# Editing a minibinder against a YciI family protein

The target, a YciI family protein from Pseudonocardiaceae (possibly one domain of it): MIVLELAFTDAPERLAARPAHRQRLAELHADGRLVMAGPWSDDSGALLIFRTDRAGLDEIMATDPYYSTPGVTIAALREWQPIIE

The starting 93-residue minibinder: QLASPEDRRLHEKFAARLLERVKGGDEDFIKAVKLIIEQSRGKPIWDFLKKVKALVEWLKNAVKNFPQFERHYEVLKETYEEILEEAEEELSQ

Structure prediction before any mutation:
């Protein structure tokens, strides 16, 4: 699995992009590529857990403009092997 | 740089118009517009226009992949062109 952490700053483009991004996340969840996702409680960033390899995640990020939108930064991208699910 | 009284007057006028034009639309889009208004408050009117233009350009590209943004793009682009023309006219005098 891959754990993606995002950091946010205030940007109008991030807010404008959010509905389409959240729709894309719902599609990825429905097809099993996204395990779960959500913002931190203070909305300073988000955590996303993907059931993909790195190439699969790279394609997901390249086809959703949210990840390159002003106000969105990739804080961490790490491979993860859960022992309890 | 600090806003002149004319900058503050134009900001209030254009912000009210922009909010009215996006009323009833997507909640996050309305929040994006409100954020532009807050980030540009107290600055020369050209800072407000620059931020509106940046969102218009972002939407222009976003529509290529997400057709649901087309109405947001059209409304914001039309409003931007109106307020740009008005600002240029009022500040050239």
């Amino acid at each position: 699995m891959i754990v993606l952490e995002l950091a946010f700053t205030d940007a109008p483009e991030r807010l404008a992009a959010r509905p389409a991004h959240r729709q894309r996340l719902a599609e990825l969840h429905a097809d099993g590529r996204l395990v779960m996702a959500g913002p931190w409680s203070d909305d300073s960033g988000a955590l996303l857990i993907f059931r993909t390899d790195r190439a699969g995640l790279d394609e997901i990020m390249a086809t959703d403009p949210y990840y390159s939108t002003p106000g969105v930064t990739i804080a961490a991208l790490r491979e993860w092997q859960p022992i309890i699910e | 740089q600090l806003a002149s009284p004319e900058d503050r007057r134009l900001h209030e006028k254009f912000a009210a118009r922009l909010l009215e034009r996006v009323k009833g639309g997507d909640e996050d889009f309305i929040k994006a517009v409100k954020l532009i208004i807050e980030q540009s408050r107290g600055k020369p009117i050209w800072d407000f226009l620059k931020k509106v233009k940046a969102l218009v350009e972002w939407l222009k590209n976003a529509v290529k992949n997400f057709p649901q943004f087309e109405r947001h793009y059209e409304v914001l682009k039309e409003t931007y062109e109106e307020i740009l023309e008005e600002a240029e006219e009022e500040l050239s005098q």

The site centred on a largely helical stretch of the target, from Asp10 to Arg24, where alanines and prolines lay among charged residues. The binder faced it with helices 2, 3 and 4 and nearby loops.

Nothing here was made or assayed; all structures and outcomes are computed. Each mutant was built from the current lead, and its edits were kept only if it took over that role.

## 1. Binder positions 35, 58 and 66

Changing leucine 35 to alanine, tryptophan 58 to phenylalanine and phenylalanine 66 to tyrosine was predicted to weaken binding. Leu35 had covered target Asp10, Ala11, Pro12 and Leu15; alanine only grazed the last two. Phe58 lost target Ala16 while reaching Thr69 and Pro70. Tyr66 hydrogen-bonded to target Asp64, apparently not enough to compensate.

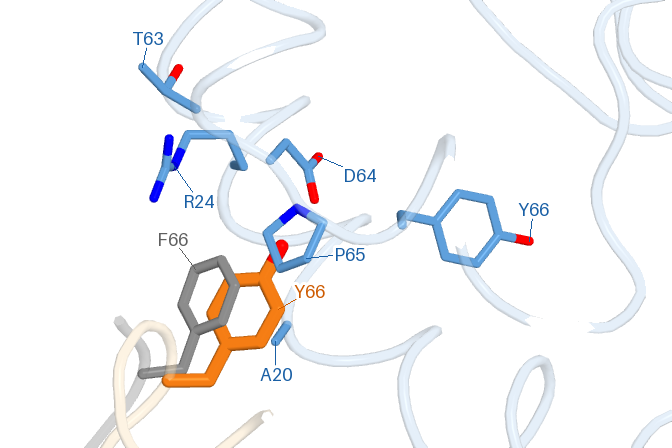
Phenylalanine 66 to tyrosine near target Ala20, Asp64 and Pro65, with the old side chain gray, the new orange and the target blue. Only one of the repeated predictions is pictured each time, with dashes for its possible hydrogen bonds; only those that persist from model to model count as bonds in the text.

## 2. Binder positions 66, 70 and 71

With phenylalanine 66 to glutamate, glutamate 70 to lysine and arginine 71 to glutamate, predicted binding was stronger, and this mutant became the current lead. Loop residue 66 traded packing on target Arg24, Asp64 and Pro65 for a salt bridge to Arg24, plausibly suiting that charged patch. Binder Gln68 gained a hydrogen bond to target Gln23. Positions 70 and 71 made no persistent contact, though they may have contributed indirectly.

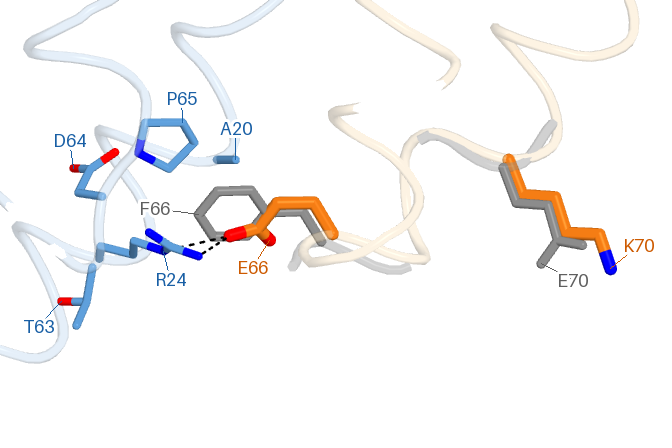
Phenylalanine 66 to glutamate and glutamate 70 to lysine, with target Ala20, Arg24 and Asp64.

## 3. Binder positions 25 and 69

Glycine 25 to phenylalanine and phenylalanine 69 to tyrosine gave a mutant far superior by the score, which took over as the current lead. On helix 4, Tyr69 kept the ring against target Ala16 and Ala20 and added a hydrogen bond to the Ala16 backbone. Binder Phe29 also settled onto Ala16. Phe25 stayed off the target, and its share of the gain was unclear.

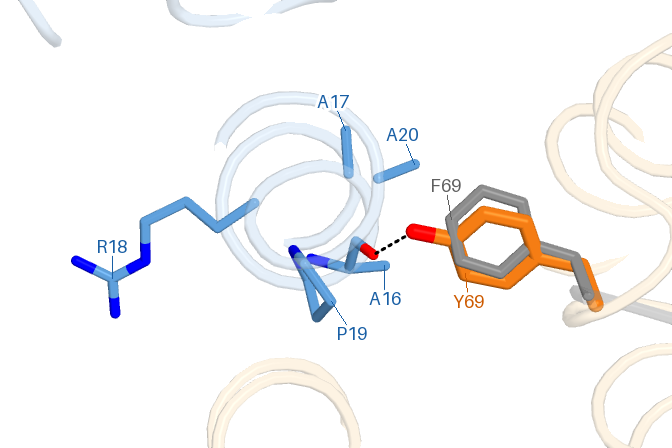
Phenylalanine 69 to tyrosine beside target Ala16 through Ala20.

## 4. Binder positions 32 and 35

Alanine 32 to leucine with leucine 35 to arginine was predicted to weaken binding greatly. No reliable complex emerged. Ala32 had sat against target Pro12 and Ala16, so leucine may have been too bulky, while arginine would have put a charge into Leu35's largely nonpolar seat.

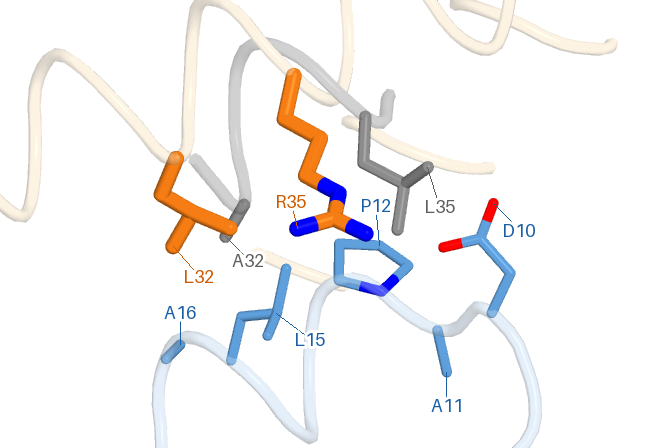
Leucine 35 to arginine and alanine 32 to leucine, with target Pro12, Leu15 and Ala16.

## 5. Binder positions 28 and 32

After aspartate 28 to phenylalanine and alanine 32 to histidine, predicted binding was much weaker. Again the binder could not be placed with confidence. Phenylalanine could not replace Asp28's salt bridge to target Arg18, and a second failure with a larger residue 32 suggested little room there.

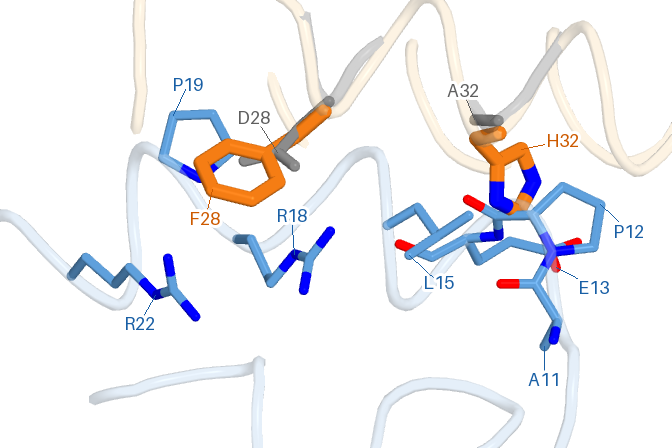
Aspartate 28 to phenylalanine and alanine 32 to histidine, overlaid on the earlier pose near target Pro12, Arg18 and Pro19.

## 6. Binder positions 28 and 35

The mutant pairing aspartate 28 to phenylalanine with leucine 35 to methionine was inferior by the score. Methionine kept leucine's partners, and Phe28 still lay on target Arg18 and Pro19. The likelier costs were the missing salt bridge and the loss of a hydrogen bond from binder Gln39 to the target's Asp10 backbone.

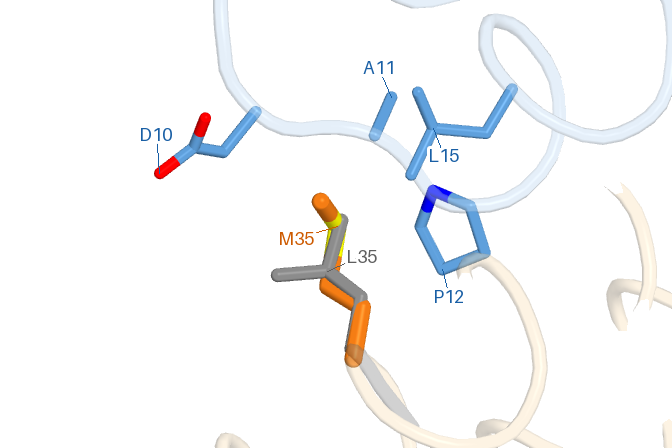
Leucine 35 to methionine against target Asp10, Ala11, Pro12 and Leu15.

## 7. Binder positions 26 and 29

Predicted binding was weaker with aspartate 26 to glycine and phenylalanine 29 to aspartate. Residue 26 gave up only a glancing contact with target Pro19. Asp29 scarcely reached target Ala16, whose methyl group probably suited the aromatic ring better than a carboxylate.

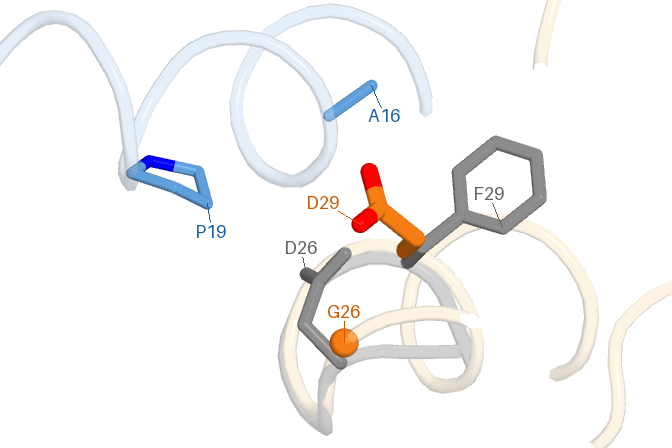
Phenylalanine 29 to aspartate and aspartate 26 to glycine near target Ala16 and Pro19.

## 8. Binder positions 28, 31 and 69

Together, aspartate 28 to tyrosine, lysine 31 to methionine and tyrosine 69 to isoleucine were predicted to weaken binding sharply. Met31 removed a positive charge near target Arg18 and touched Leu15, and Tyr28 hydrogen-bonded to target Arg22. These gains seemed outweighed: the Arg18 salt bridge went, Ile69 lost contact with the target, and binder Gln68 lost its hydrogen bond.

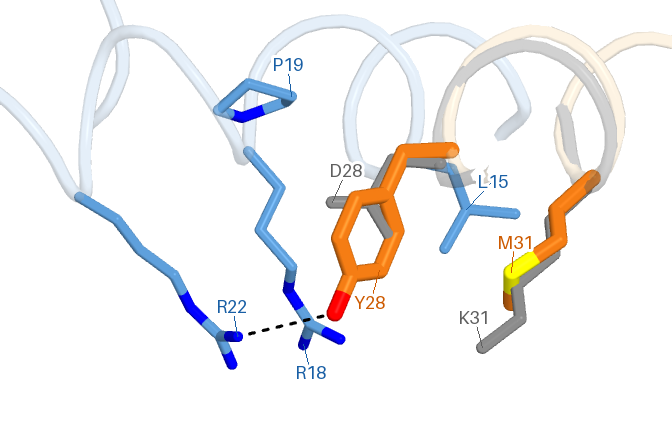
Aspartate 28 to tyrosine and lysine 31 to methionine beside target Leu15, Arg18 and Arg22.

## 9. Binder positions 35, 39 and 54

Leucine 35 to valine, glutamine 39 to arginine and alanine 54 to histidine proved inferior by the score. Arg39 swapped the backbone hydrogen bond for a salt bridge with target Asp10, but the shorter Val35 reached only Pro12, perhaps the greater loss. Residue 54 merely brushed target Glu13, as before.

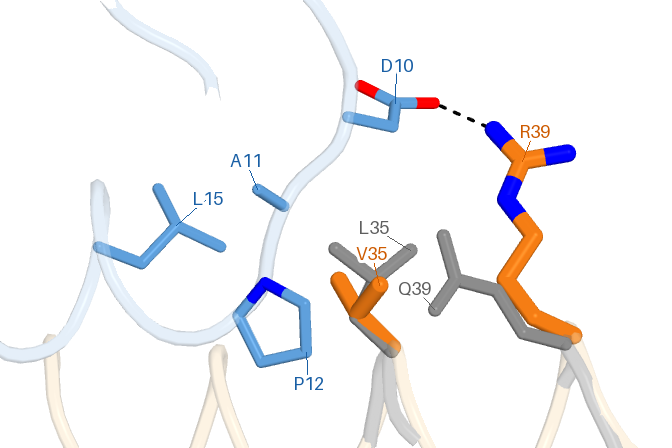
Leucine 35 to valine and glutamine 39 to arginine, with target Asp10, Pro12 and Leu15.

## 10. Binder positions 55, 66 and 69

For leucine 55 to glutamate, glutamate 66 to arginine and tyrosine 69 to asparagine, predicted binding was weaker. On helix 3, Glu55 put a negative charge beside target Glu13, where leucine had packed neutrally. Arg66 moved from target Ala20 to Pro65 and hydrogen-bonded to Thr69. Binder Asn69 kept neither tyrosine's packing nor its hydrogen bond.

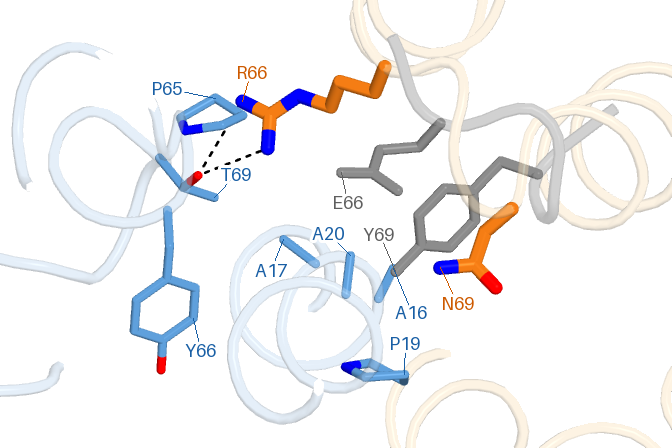
Tyrosine 69 to asparagine and glutamate 66 to arginine near target Ala16, Ala20, Pro65 and Thr69.

## 11. Binder positions 28, 31 and 68

Aspartate 28 to methionine, lysine 31 to serine and glutamine 68 to valine were predicted to weaken binding. Met28 added packing on target Leu15 but forfeited the salt bridge, and Val68 left target Ala20 and Gln23. Removing Lys31's charge and gaining hydrogen bonds through binder Trp58 and Asn65 apparently did not make up the difference.

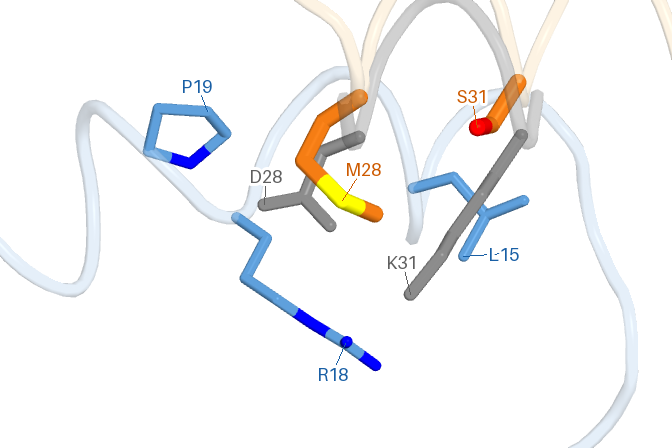
Aspartate 28 to methionine and lysine 31 to serine beside target Leu15, Arg18 and Pro19.

## 12. Binder positions 26, 28 and 39

The combination of aspartate 26 to glutamate, aspartate 28 to asparagine and glutamine 39 to phenylalanine was far inferior by the score. Asn28, similar in shape but uncharged, left target Arg18 for a hydrogen bond to the Leu15 backbone, suggesting that the charge mattered. Phe39 rested on target Asp10 without hydrogen bonding, and Glu26 made no lasting contact.

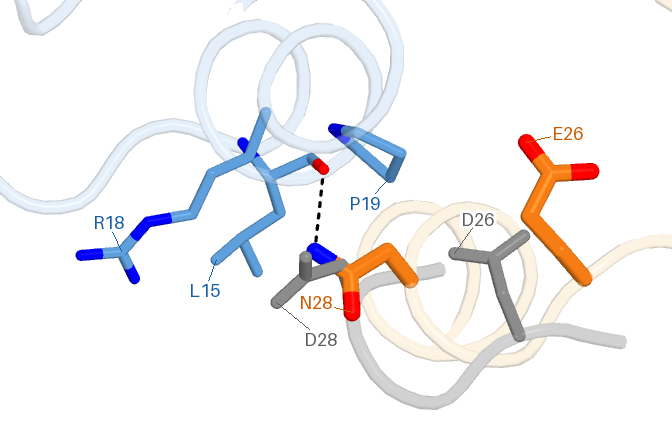
Aspartate 28 to asparagine and aspartate 26 to glutamate, with target Leu15, Arg18 and Pro19.

## 13. Binder positions 29 and 39

Predicted binding was far weaker after phenylalanine 29 to arginine and glutamine 39 to aspartate. Arg29 shifted from target Ala16 to Pro19, and binder Trp58 and Tyr69 lost their packing and hydrogen bond, respectively, at Ala16. Asp39 came away from target Asp10, possibly through charge repulsion.

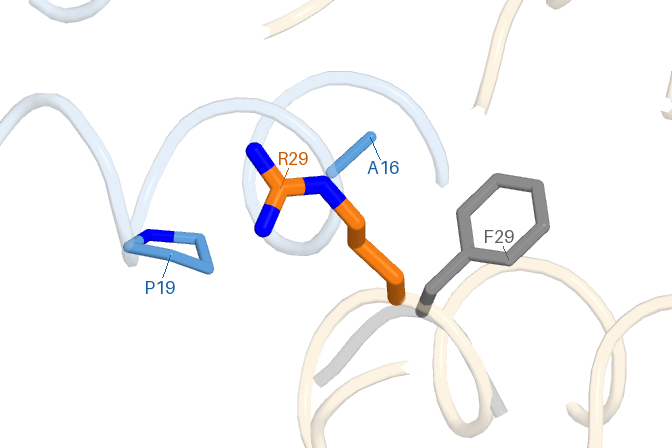
Phenylalanine 29 to arginine near target Ala16 and Pro19.

## 14. Binder positions 26 and 36

Aspartate 26 to valine plus isoleucine 36 to tyrosine was predicted to weaken binding substantially. Val26 packed on target Pro19, and Tyr36 stayed on Pro12 while hydrogen-bonding to Glu13. However, binder Leu35 lost target Ala11 and Leu15, and Gln39 lost its hydrogen bond, as though the larger ring had displaced helix 2.

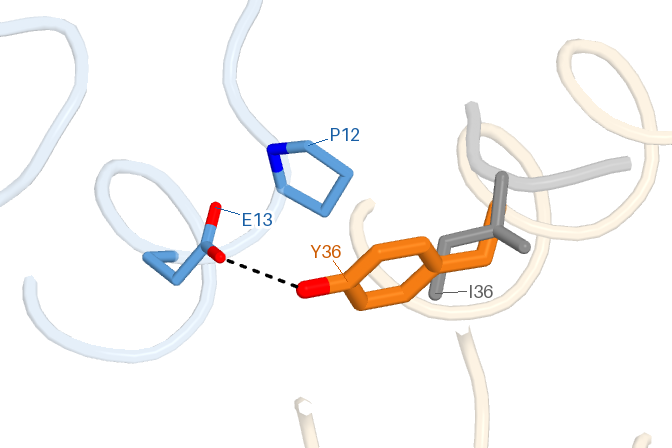
Isoleucine 36 to tyrosine beside target Pro12 and Glu13.

## 15. Binder positions 28, 35 and 68

Aspartate 28 to threonine, leucine 35 to phenylalanine and glutamine 68 to tyrosine left the mutant markedly inferior by the score. Thr28 exchanged the salt bridge for a hydrogen bond to the target's Leu15 backbone. Phe35 missed target Ala11 and Leu15, suggesting a poorer fit for a flat ring, and Tyr68 abandoned target Ala20 and Gln23 for Pro19.

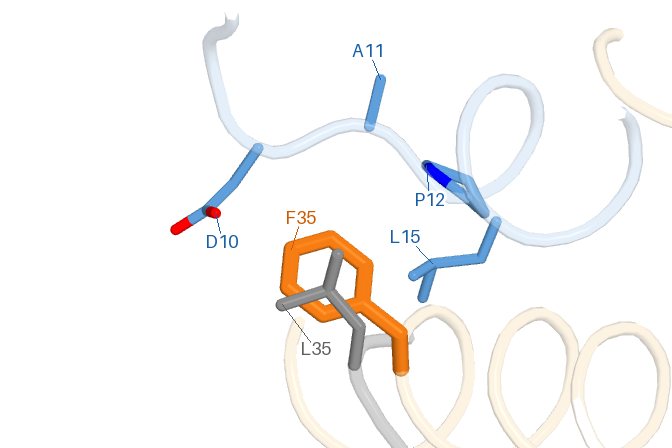
Leucine 35 to phenylalanine, with target Asp10, Ala11, Pro12 and Leu15.

## 16. Binder positions 5, 66 and 69

With proline 5 to serine, glutamate 66 to asparagine and tyrosine 69 to phenylalanine, predicted binding was weaker. Residue 5 stayed off the target, and Asn66 only skimmed target Ala20 and Pro65. Phe69 kept its packing but lost the bond to the target's Ala16 backbone, supporting a role for the hydroxyl without isolating it.

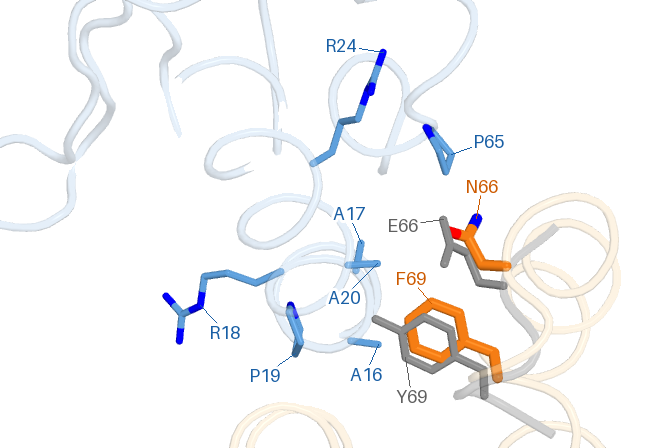
Tyrosine 69 to phenylalanine and glutamate 66 to asparagine near target Ala16, Ala20 and Pro65.

## What this target wants from a binder

Mutant 3 was the best overall, far superior to the start by the score, with a confidently modelled interface. It carried Phe25, Glu66, Tyr69, Lys70 and Glu71.

Its sequence: QLASPEDRRLHEKFAARLLERVKGFDEDFIKAVKLIIEQSRGKPIWDFLKKVKALVEWLKNAVKNEPQYKEHYEVLKETYEEILEEAEEELSQ

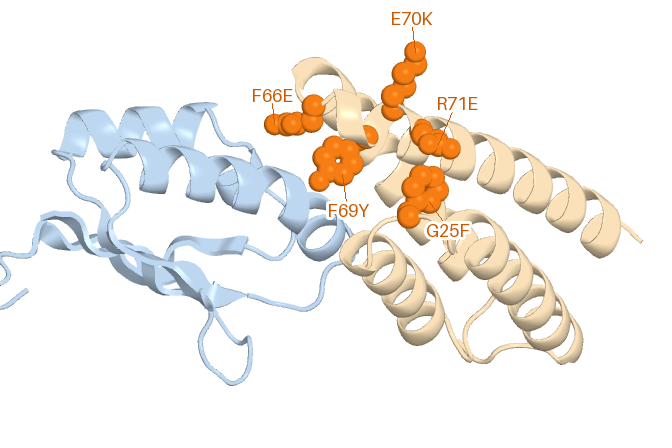
The final complex, with the target pale blue, the binder pale orange and side chains differing from the start as orange spheres.

Because edits always came in groups, preferences at single positions remain inferences. The predictions favored close nonpolar packing over the target's Pro12, Leu15 and Ala16, supplied by binder Phe29, a small Ala32, and aliphatic Leu35 and Ile36. Binder Leu55 and Trp58 covered target Glu13.

Around this core, they favored Asp28 paired with target Arg18, Gln39 bonded to the Asp10 backbone, Gln68 bonded to Gln23, and Tyr69 both packing on and hydrogen-bonding to Ala16. Glutamate fared best at binder position 66, although its salt bridge to target Arg24 did not persist in the final model.

The predictions argued against bulk at binder positions 32 and 36, charge at 29 and 35, shortening Leu35, neutralizing Asp28, and placing acids beside target Asp10 or Glu13. New hydrogen bonds generally did not pay when established contacts were lost with them.